The target was parvalbumin alpha from Triakis semifasciata: PMTKVLKADDINKAISAFKDPGTFDYKRFFHLVGLKGKTDAQVKEVFEILDKDQSGFIEEEELKGVLKGFSAHGRDLNDTETKALLAAGDSDHDGKIGADEFAKMVAQA

The starting antibody Fv, with heavy (H:) and light (L:) chains each numbered sequentially, was: VH: QITLKESGPTLVKPTQTLTLTCTVSGFPPGDLEAHWIRQPPGKALEWLGVIYDFDITDYNAAFMSRLTITKDNSKNQVVLTMNNMDPVDTATYYCAREGDHIEAFAYWGQGTLVTVSS VL: DIQMTQSPSSLSASVGDRVTITCKASQDIDDELAWYQQKPGKAPKLLIYDATTRQTGVPDRFSGSGYGTDFTFTISSLQPEDIATYFCQQSNSEVYTFGQGTKLEIK

Structure prediction before any mutation:
Amino acid sequence: PMTKVLKADDINKAISAFKDPGTFDYKRFFHLVGLKGKTDAQVKEVFEILDKDQSGFIEEEELKGVLKGFSAHGRDLNDTETKALLAAGDSDHDGKIGADEFAKMVAQA
Amino acid sequence: QITLKESGPTLVKPTQTLTLTCTVSGFPPGDLEAHWIRQPPGKALEWLGVIYDFDITDYNAAFMSRLTITKDNSKNQVVLTMNNMDPVDTATYYCAREGDHIEAFAYWGQGTLVTVSS
Amino acid sequence: DIQMTQSPSSLSASVGDRVTITCKASQDIDDELAWYQQKPGKAPKLLIYDATTRQTGVPDRFSGSGYGTDFTFTISSLQPEDIATYFCQQSNSEVYTFGQGTKLEIK
């Protein structure tokens, strides 16, 4: 579970900060959730938890529910938020975010 | 070691505003995250809300119209303010904190009983 | 809100008995359930989290099981110091909710 890598109150803090639809900002989210201070191995572990079907990629449909990957009570991102997040991470324009792209998003946040 | 201690009045009249403080020790300076939870006599605990870093708050919708949680960083205190108290609000009020990697309340204050009565 | 229903509401048992308390969630909460012990006049004490994981320092006679909606808390051999109220709490939803508790007494 995500609490293996991240502190429970950091997860809940980050979810609460963006509870209003349309307010999601991934750079601030990664900071609040405590991901910025983690090792490359820990960042990879978070990616693997988010990659529920273990395809090696987070696709747009999964990205809509990315907050639920951190906590069961996370909201869905709206379409604008989902597309902005995908655009930020999908540097090779294949419609998905791989482990390397995810790690770059964390590093640049 | 982490400790939490509630303080404030034990008797409040109906319609008055309750102010309780939770003094937090054993965390790095500025880490004043705490939840407020109450227990009416003989009844289940009720989660009221939480304040995190950067004044990020979340409230139980049942109480949010009259509930405010704030921090006083200079005193290491988390402050509960609850307006328009009613006798049904009589309860023991606790501040509490989750464990580091545990989504459950590992740290509790000893609680303070607040009676709302004329 | 997710409602947590405990049974029984009170229970009387002898030292050495096996005690079982159940908690039912109104919707699927996976394993996101904790069990607490509360003695009179004291704050709750966390015993079990993630449905089955014992908190550090908690004797192994206390255990939890379950997943989804139906959860069980067990004291394998009741001790005199176990007189308390026991209750569950779910953390699957935005609003944490608690069972009303089971008051455990010694015969």

All structures, and all gains, losses and ties described here, were computational estimates rather than measurements.

## Design 1

H:T57E with H:R97K scored about level with the starting sequence, which remained the parent sequence. H:Glu57 kept the hydrogen bond to target Lys19, a backbone contact that needs no particular side chain. H:Lys97 preserved the positive charge of arginine and its salt bridge to target Asp9. Elsewhere, both salt bridges to target Lys13 were lost without an evident net cost.

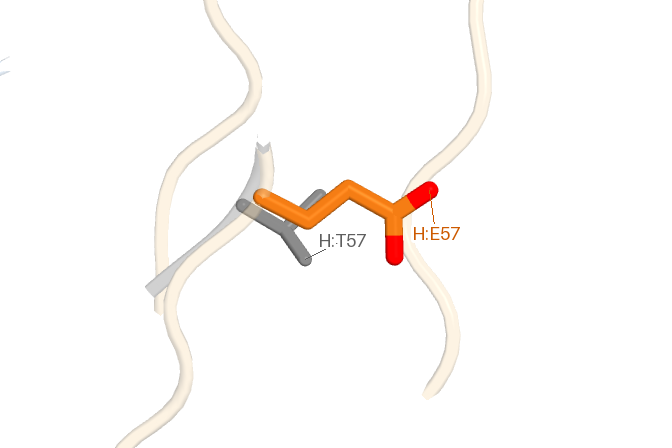
The H:T57E site, with no target residue near enough to draw; close-ups show old side chains in gray, new ones in orange and target residues in blue. Dashes in these pictures mark polar contacts in a single prediction; the text counts only contacts that most of the models share.

## Design 2

The pair H:F54Y and L:E94N scored far below the parent sequence. H:Phe54 had rested against target Leu32, and L:Glu94 against target His73. The mutations added a hydroxyl beside a hydrophobic residue and removed a negative charge, but the complex could not be modelled reliably, and neither could be singled out.

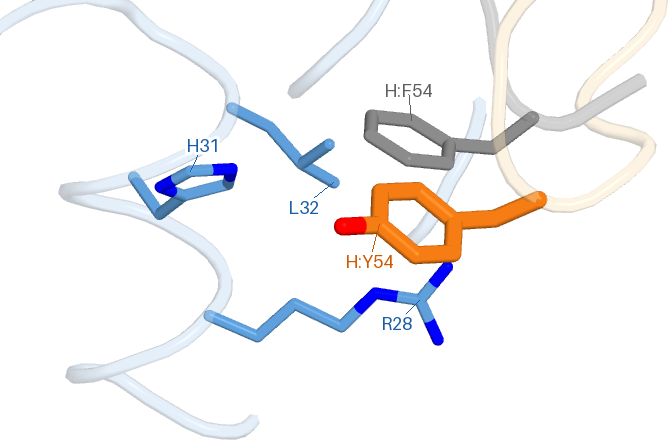
H:F54Y beside target Arg28, His31 and Leu32.

## Design 3

Carrying H:D100E and H:H101F, this design scored below the parent sequence. H:Glu100 gained a salt bridge to target Lys7 but lost the main-chain hydrogen bond with target Ala8. H:Phe101 still lay against target Leu6 and Lys7, but could not reproduce histidine's hydrogen bonds to the backbone of target Thr3 and Leu6. The new ion pair apparently did not offset the losses.

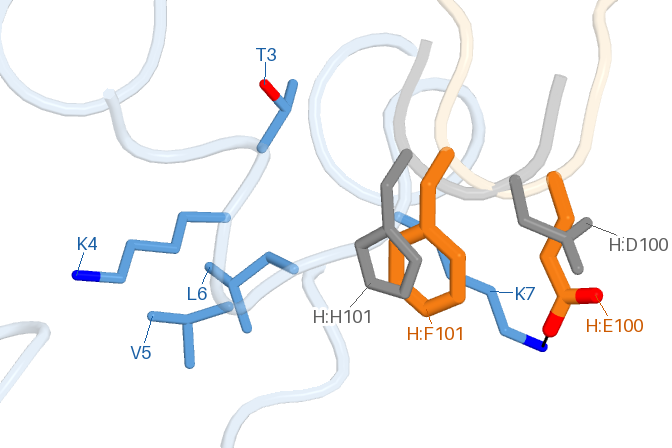
H:D100E and H:H101F along target Thr3 to Lys7.

## Design 4

Combining H:I56H with H:E103K gave a design that scored far below the parent sequence. H:Ile56 had nestled among target Lys13, Ser16, Ala17 and Leu32, whereas H:Glu103 had only grazed the target. No dependable placement emerged. Either a polar ring in the isoleucine's niche or the charge reversal could have been responsible.

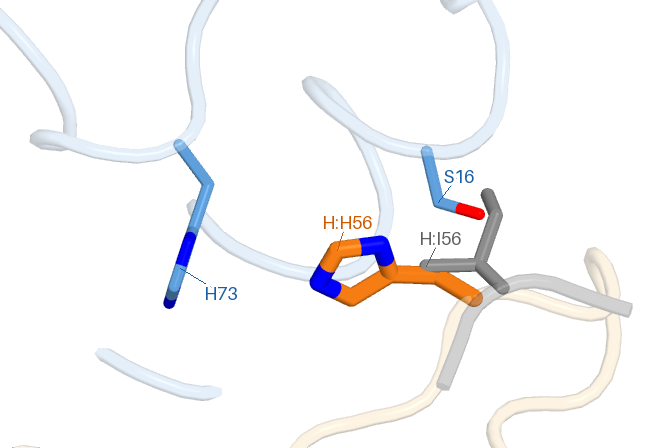
H:I56H with target Ser16 and His73, the old binder superposed on the new pose.

## Design 5

With H:D58L and H:G99V, the Fv scored far below the parent sequence, and its position on the target was uncertain. Leucine could supply neither the hydrogen bond from H:Asp58 to target Ser16 nor its salt bridge to target Lys19. Valine may also have strained the loop at H:Gly99, near target Ala8.

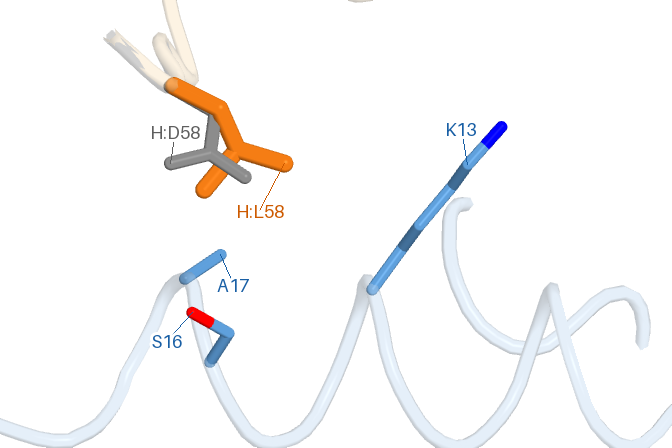
H:D58L with target Lys13, Ser16 and Ala17, the old binder superposed on the new pose.

## Design 6

H:R97G plus L:N92S scored far below the parent sequence and yielded no trustworthy complex. Glycine removed the side chain that had paired with target Asp9, a charge that lysine had preserved in design 1. Since L:Asn92 had only brushed target Ala72 and His73, the heavy-chain mutation seemed the likelier cause, although it was not tested alone.

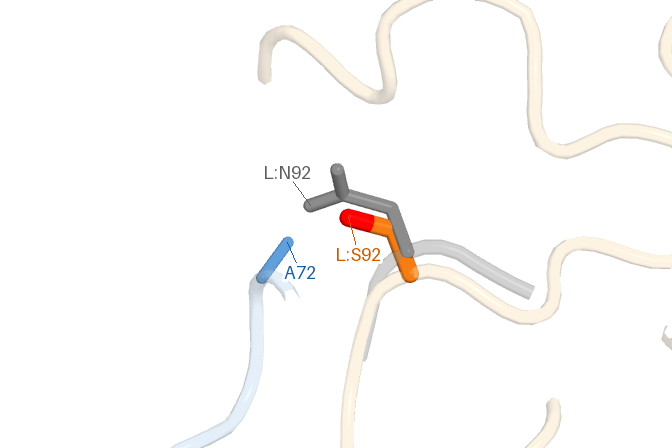
L:N92S near target Ala72.

## Design 7

The single mutation H:H101Y scored above the parent sequence and was carried forward. Tyrosine kept the packing against target Leu6 and Lys7 while giving up histidine's hydrogen bonds to the target backbone. Its larger ring may have covered this stretch better, though no new contact explained the gain. Phenylalanine in design 3 had come with a second mutation, so the value of the hydroxyl remained unclear.

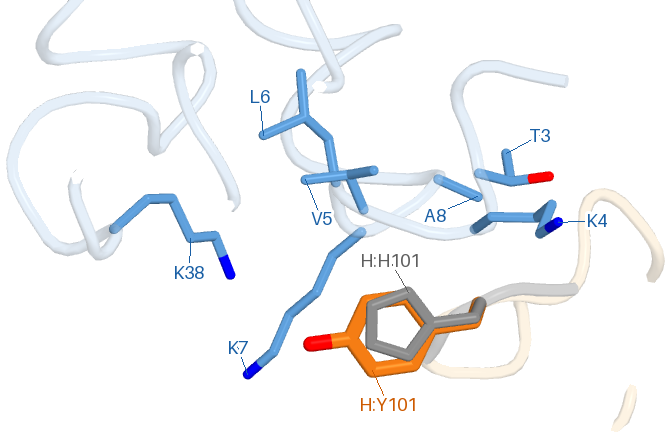
H:H101Y beside target Thr3 to Ala8 and Lys38.

## Design 8

On its own, H:Y52W scored below the parent sequence. Tryptophan retained tyrosine's contacts with target Asn12 and Lys13 and also reached target Asp9, but nearby H:Ile56 lost its packing against target Lys13 and Leu32. The bulkier ring may have gained its contact at the expense of its neighbour's fit.

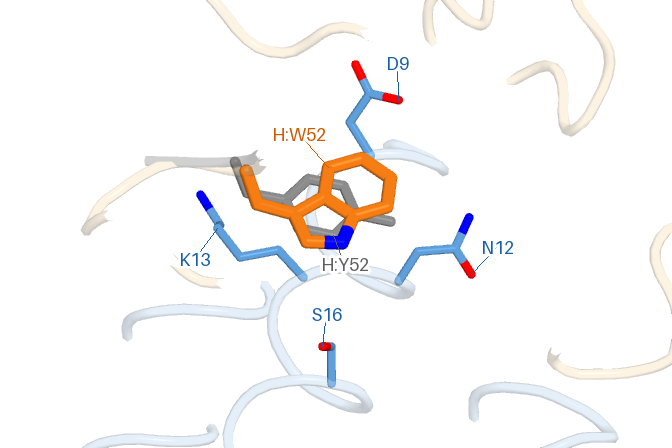
H:Y52W facing target Asp9, Asn12, Lys13 and Ser16.

## Design 9

Together, H:Y52Q and L:E94G scored far below the parent sequence. Glutamine removed the ring that had lain across target Asn12 and Lys13, and glycine removed the side chain touching target His73. Lost packing was a plausible cause, but the modelled arrangement was too uncertain to show it.

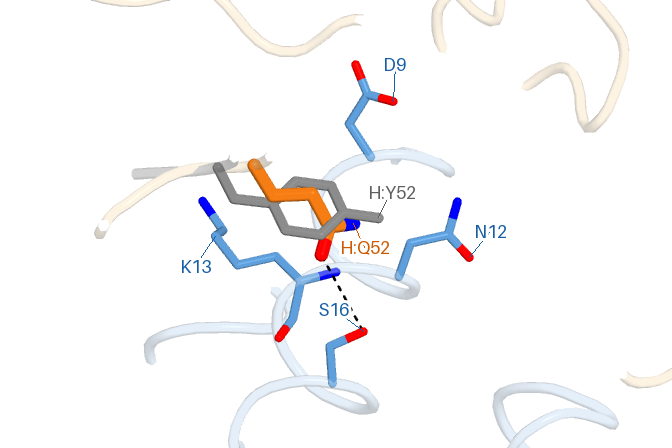
H:Y52Q facing target Asp9, Asn12, Lys13 and Ser16.

## Design 10

The design bearing H:D100I and H:Y101W scored below the parent sequence. H:Ile100 kept the main-chain bond with target Ala8 and added contact with target Lys7, while H:Trp101 stayed against target Leu6 and Lys7. Farther away, the salt bridges from H:Glu33 to target Lys13 and from H:Asp58 to target Lys19 disappeared, suggesting that the bulkier loop shifted the wider interface.

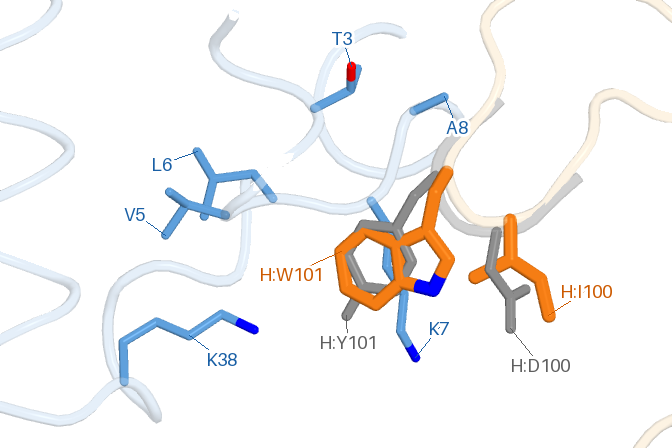
H:D100I and H:Y101W near target Thr3, Val5 to Ala8 and Lys38.

## Design 11

H:T57S scored on a par with the parent sequence and was not retained. Serine, like threonine and glutamate before it, bonded to target Lys19 through its backbone, so the threonine methyl group appeared to contribute little.

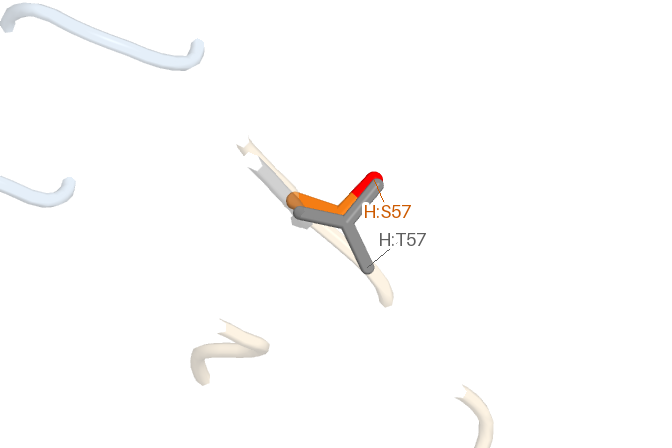
The H:T57S site, with no target residue within drawing distance.

## Design 12

When H:Y101M accompanied L:S93F, the design scored far below the parent sequence and could not be placed with confidence. A flexible chain replaced the ring against target Leu6 and Lys7, and a large ring replaced a serine that had scarcely reached target His73. Lost packing, new crowding or both may have contributed.

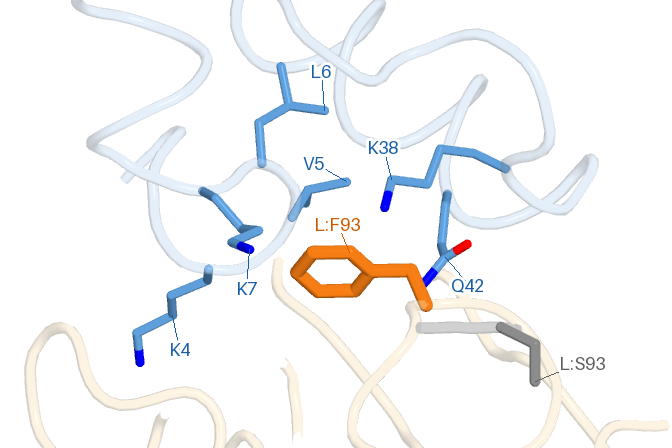
L:S93F with target Lys4 to Lys7, Lys38 and Gln42, the old binder superposed on the new pose.

## Design 13

H:D53F paired with L:E32D scored far below the parent sequence, leaving the docking geometry unresolved. Phenylalanine could not replace the salt bridge from H:Asp53 to target Lys13. That bridge had lapsed harmlessly in designs 1 and 11, so added hydrophobic bulk may have mattered more. Shortening L:Glu32, marginally in contact with target Ala72, could not be excluded as a cause.

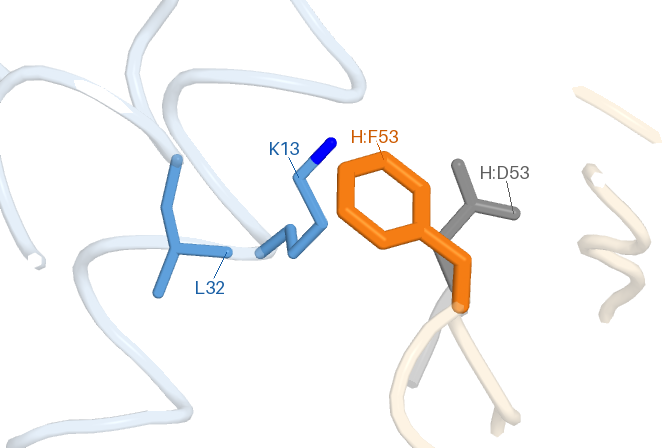
H:D53F near target Lys13 and Leu32.

## Design 14

With H:E98L and H:E103D, the Fv scored above the parent sequence, and both mutations were kept. H:Leu98 exchanged a hydrogen bond to target Asn12 for packing against target Ala8 and Asp9, and H:Asp103 settled against Ala8, which glutamate had only skimmed. H:His35 gained a hydrogen bond to target Asp9, while H:Tyr101 extended to target Thr3 and Val5. A nonpolar side chain plausibly suited the alanine and its acidic neighbour better than a carboxylate, though the two mutations were not separated.

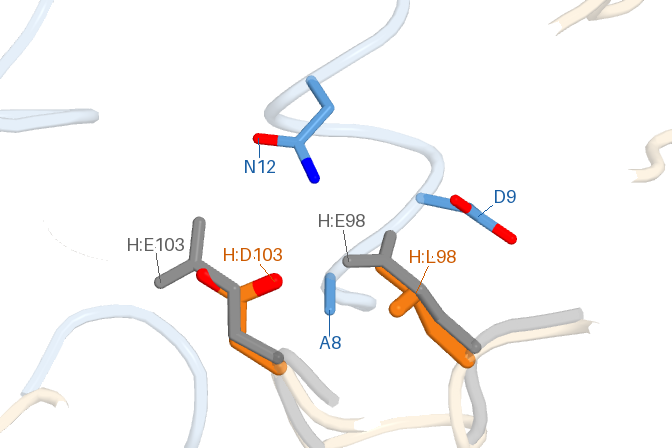
H:E98L and H:E103D beside target Ala8, Asp9 and Asn12.

## Design 15

Introduced alone, H:H101's further substitution H:Y101V scored far below the parent sequence. Tyrosine had spanned target Thr3, Val5, Leu6 and Lys7, whereas the short, branched valine made only glancing contact with target Thr3 and Ala8. A new salt bridge from H:Asp100 to target Lys7 did not compensate, which pointed to a need for reach and a broad packing surface here.

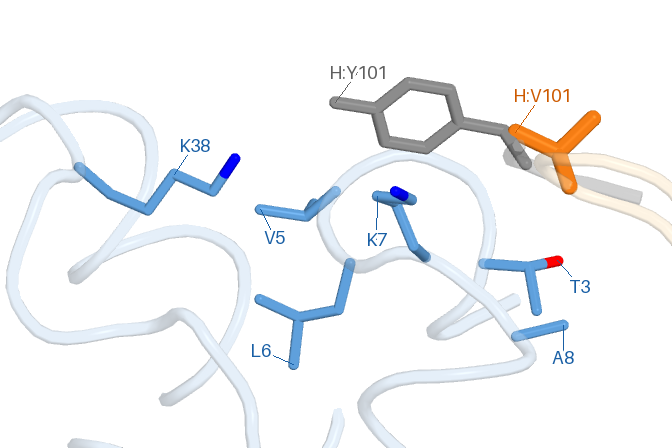
H:Y101V near target Thr3, Val5 to Ala8 and Lys38.

## Design 16

The combination of H:F54D and H:T57K scored about the same as the parent sequence, which stayed in place. H:Asp54 kept contact with target Leu32 and formed a salt bridge to target Lys13, but H:Glu33 lost its own bridge to that lysine. H:Lys57 no longer made the backbone bond to target Lys19. These gains and losses may have cancelled.

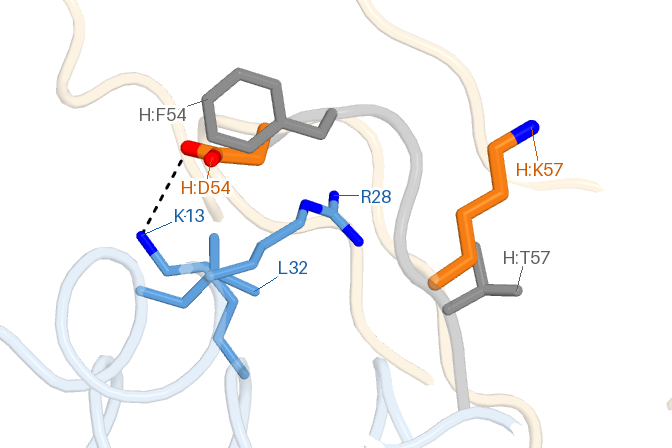
H:F54D and H:T57K with target Lys13, Arg28 and Leu32.

## Design 17

H:F54D with the reversion H:D103E scored level with the parent sequence and was not adopted. H:Asp54 again took over target Lys13 from H:Glu33, while H:Glu103 traded contact with target Ala8 for a hydrogen bond to target Asn12. Tolerance of the reversion hinted that H:Leu98 had mattered more in design 14.

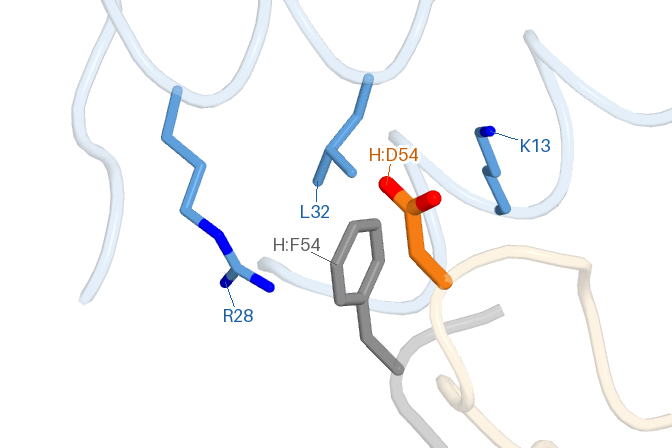
H:F54D with target Lys13, Arg28 and Leu32.

## Design 18

Pairing H:E33T with H:F54D produced a design that scored slightly above the parent sequence and replaced it. H:Glu33 had bridged to target Lys13 while lying close to the like charges of target Asp9 and Asp10. Neutral H:Thr33 simply rested against Asp9, and H:Asp54 supplied the bridge. The pair thus appeared to relieve repulsion while keeping the lysine engaged. Lost contacts from H:Ile56 and H:Asp58 to target Ser16 may have limited the gain.

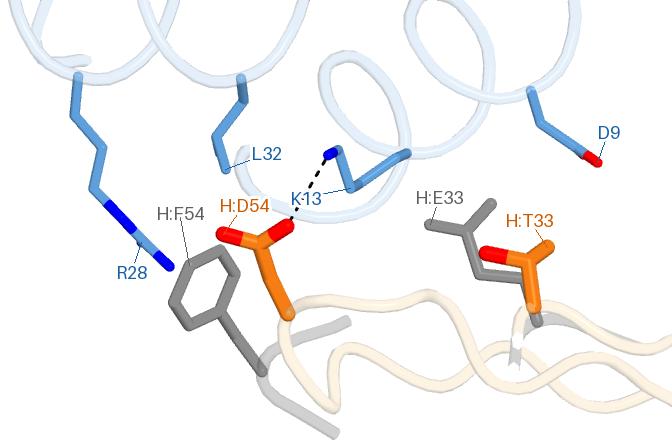
H:E33T and H:F54D with target Asp9, Lys13, Arg28 and Leu32.

## Design 19

L:E32D and L:S93D together scored roughly even with the parent sequence and were not kept. Before and after mutation, these positions lay at the fringe of the interface, by target Ala72 and His73 respectively, which probably explained their small influence.

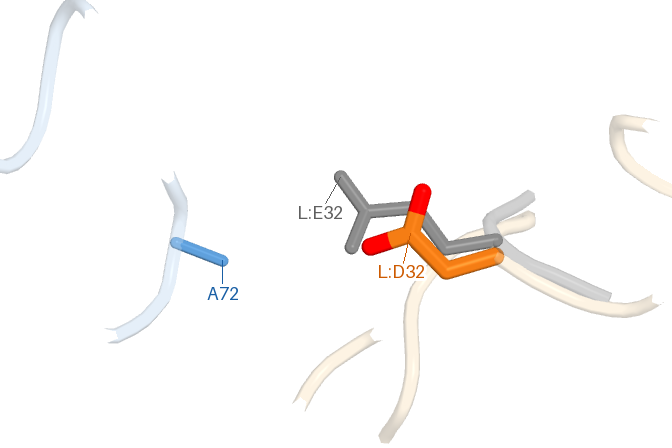
L:E32D near target Ala72.

## Final sequence and predicted preferences

Design 18 was the best overall and scored far above the starting sequence, with a confidently modelled interface. It carried H:E33T, H:F54D, H:E98L, H:H101Y and H:E103D.

Its sequence was: VH: QITLKESGPTLVKPTQTLTLTCTVSGFPPGDLTAHWIRQPPGKALEWLGVIYDDDITDYNAAFMSRLTITKDNSKNQVVLTMNNMDPVDTATYYCARLGDYIDAFAYWGQGTLVTVSS VL: DIQMTQSPSSLSASVGDRVTITCKASQDIDDELAWYQQKPGKAPKLLIYDATTRQTGVPDRFSGSGYGTDFTFTISSLQPEDIATYFCQQSNSEVYTFGQGTKLEIK

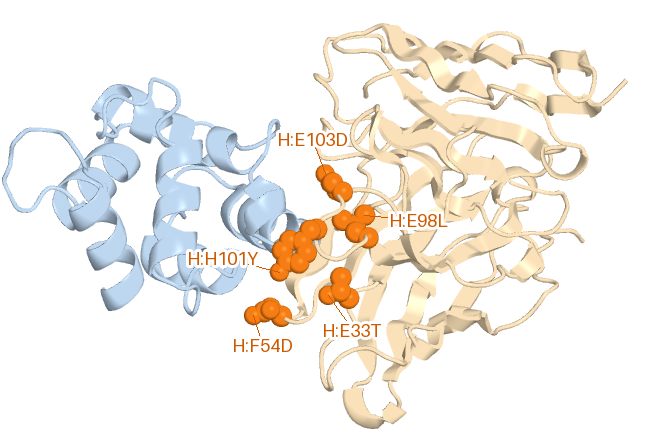
The whole final complex, with the target in pale blue, the binder in pale orange and side chains that differ from the start as orange spheres.

The predictions favored an interface carried mainly by the heavy chain. The clearest preference was for H:Tyr101, whose ring covered target Thr3 and Val5 to Lys7, next to the main-chain bond from H:Asp100 to target Ala8. Around target Ala8 and Asp9, the better designs had uncharged H:Leu98 and H:Thr33 in place of glutamates, although each arrived with a second mutation. Acidic side chains were favored opposite the lysines, with H:Asp53 and H:Asp54 at target Lys13 and H:Asp58 at target Lys19. H:Tyr52 and H:Ile56 provided aromatic and aliphatic packing along the target helix. Hydrogen bonds ran from H:His35 to target Asp9, and from H:Asp103 and L:Tyr96 to target Asn12.

The predictions tolerated several side chains at H:57, either acid at H:103 and lysine at H:97. As single mutations, they disfavored valine at H:101 and tryptophan at H:52. Less directly, the paired mutations argued against hydrophobic replacements for H:Asp53 or H:Asp58, a polar ring at H:56, loss of the ring at H:52 or H:101, and removal of the charge at H:97 or L:94.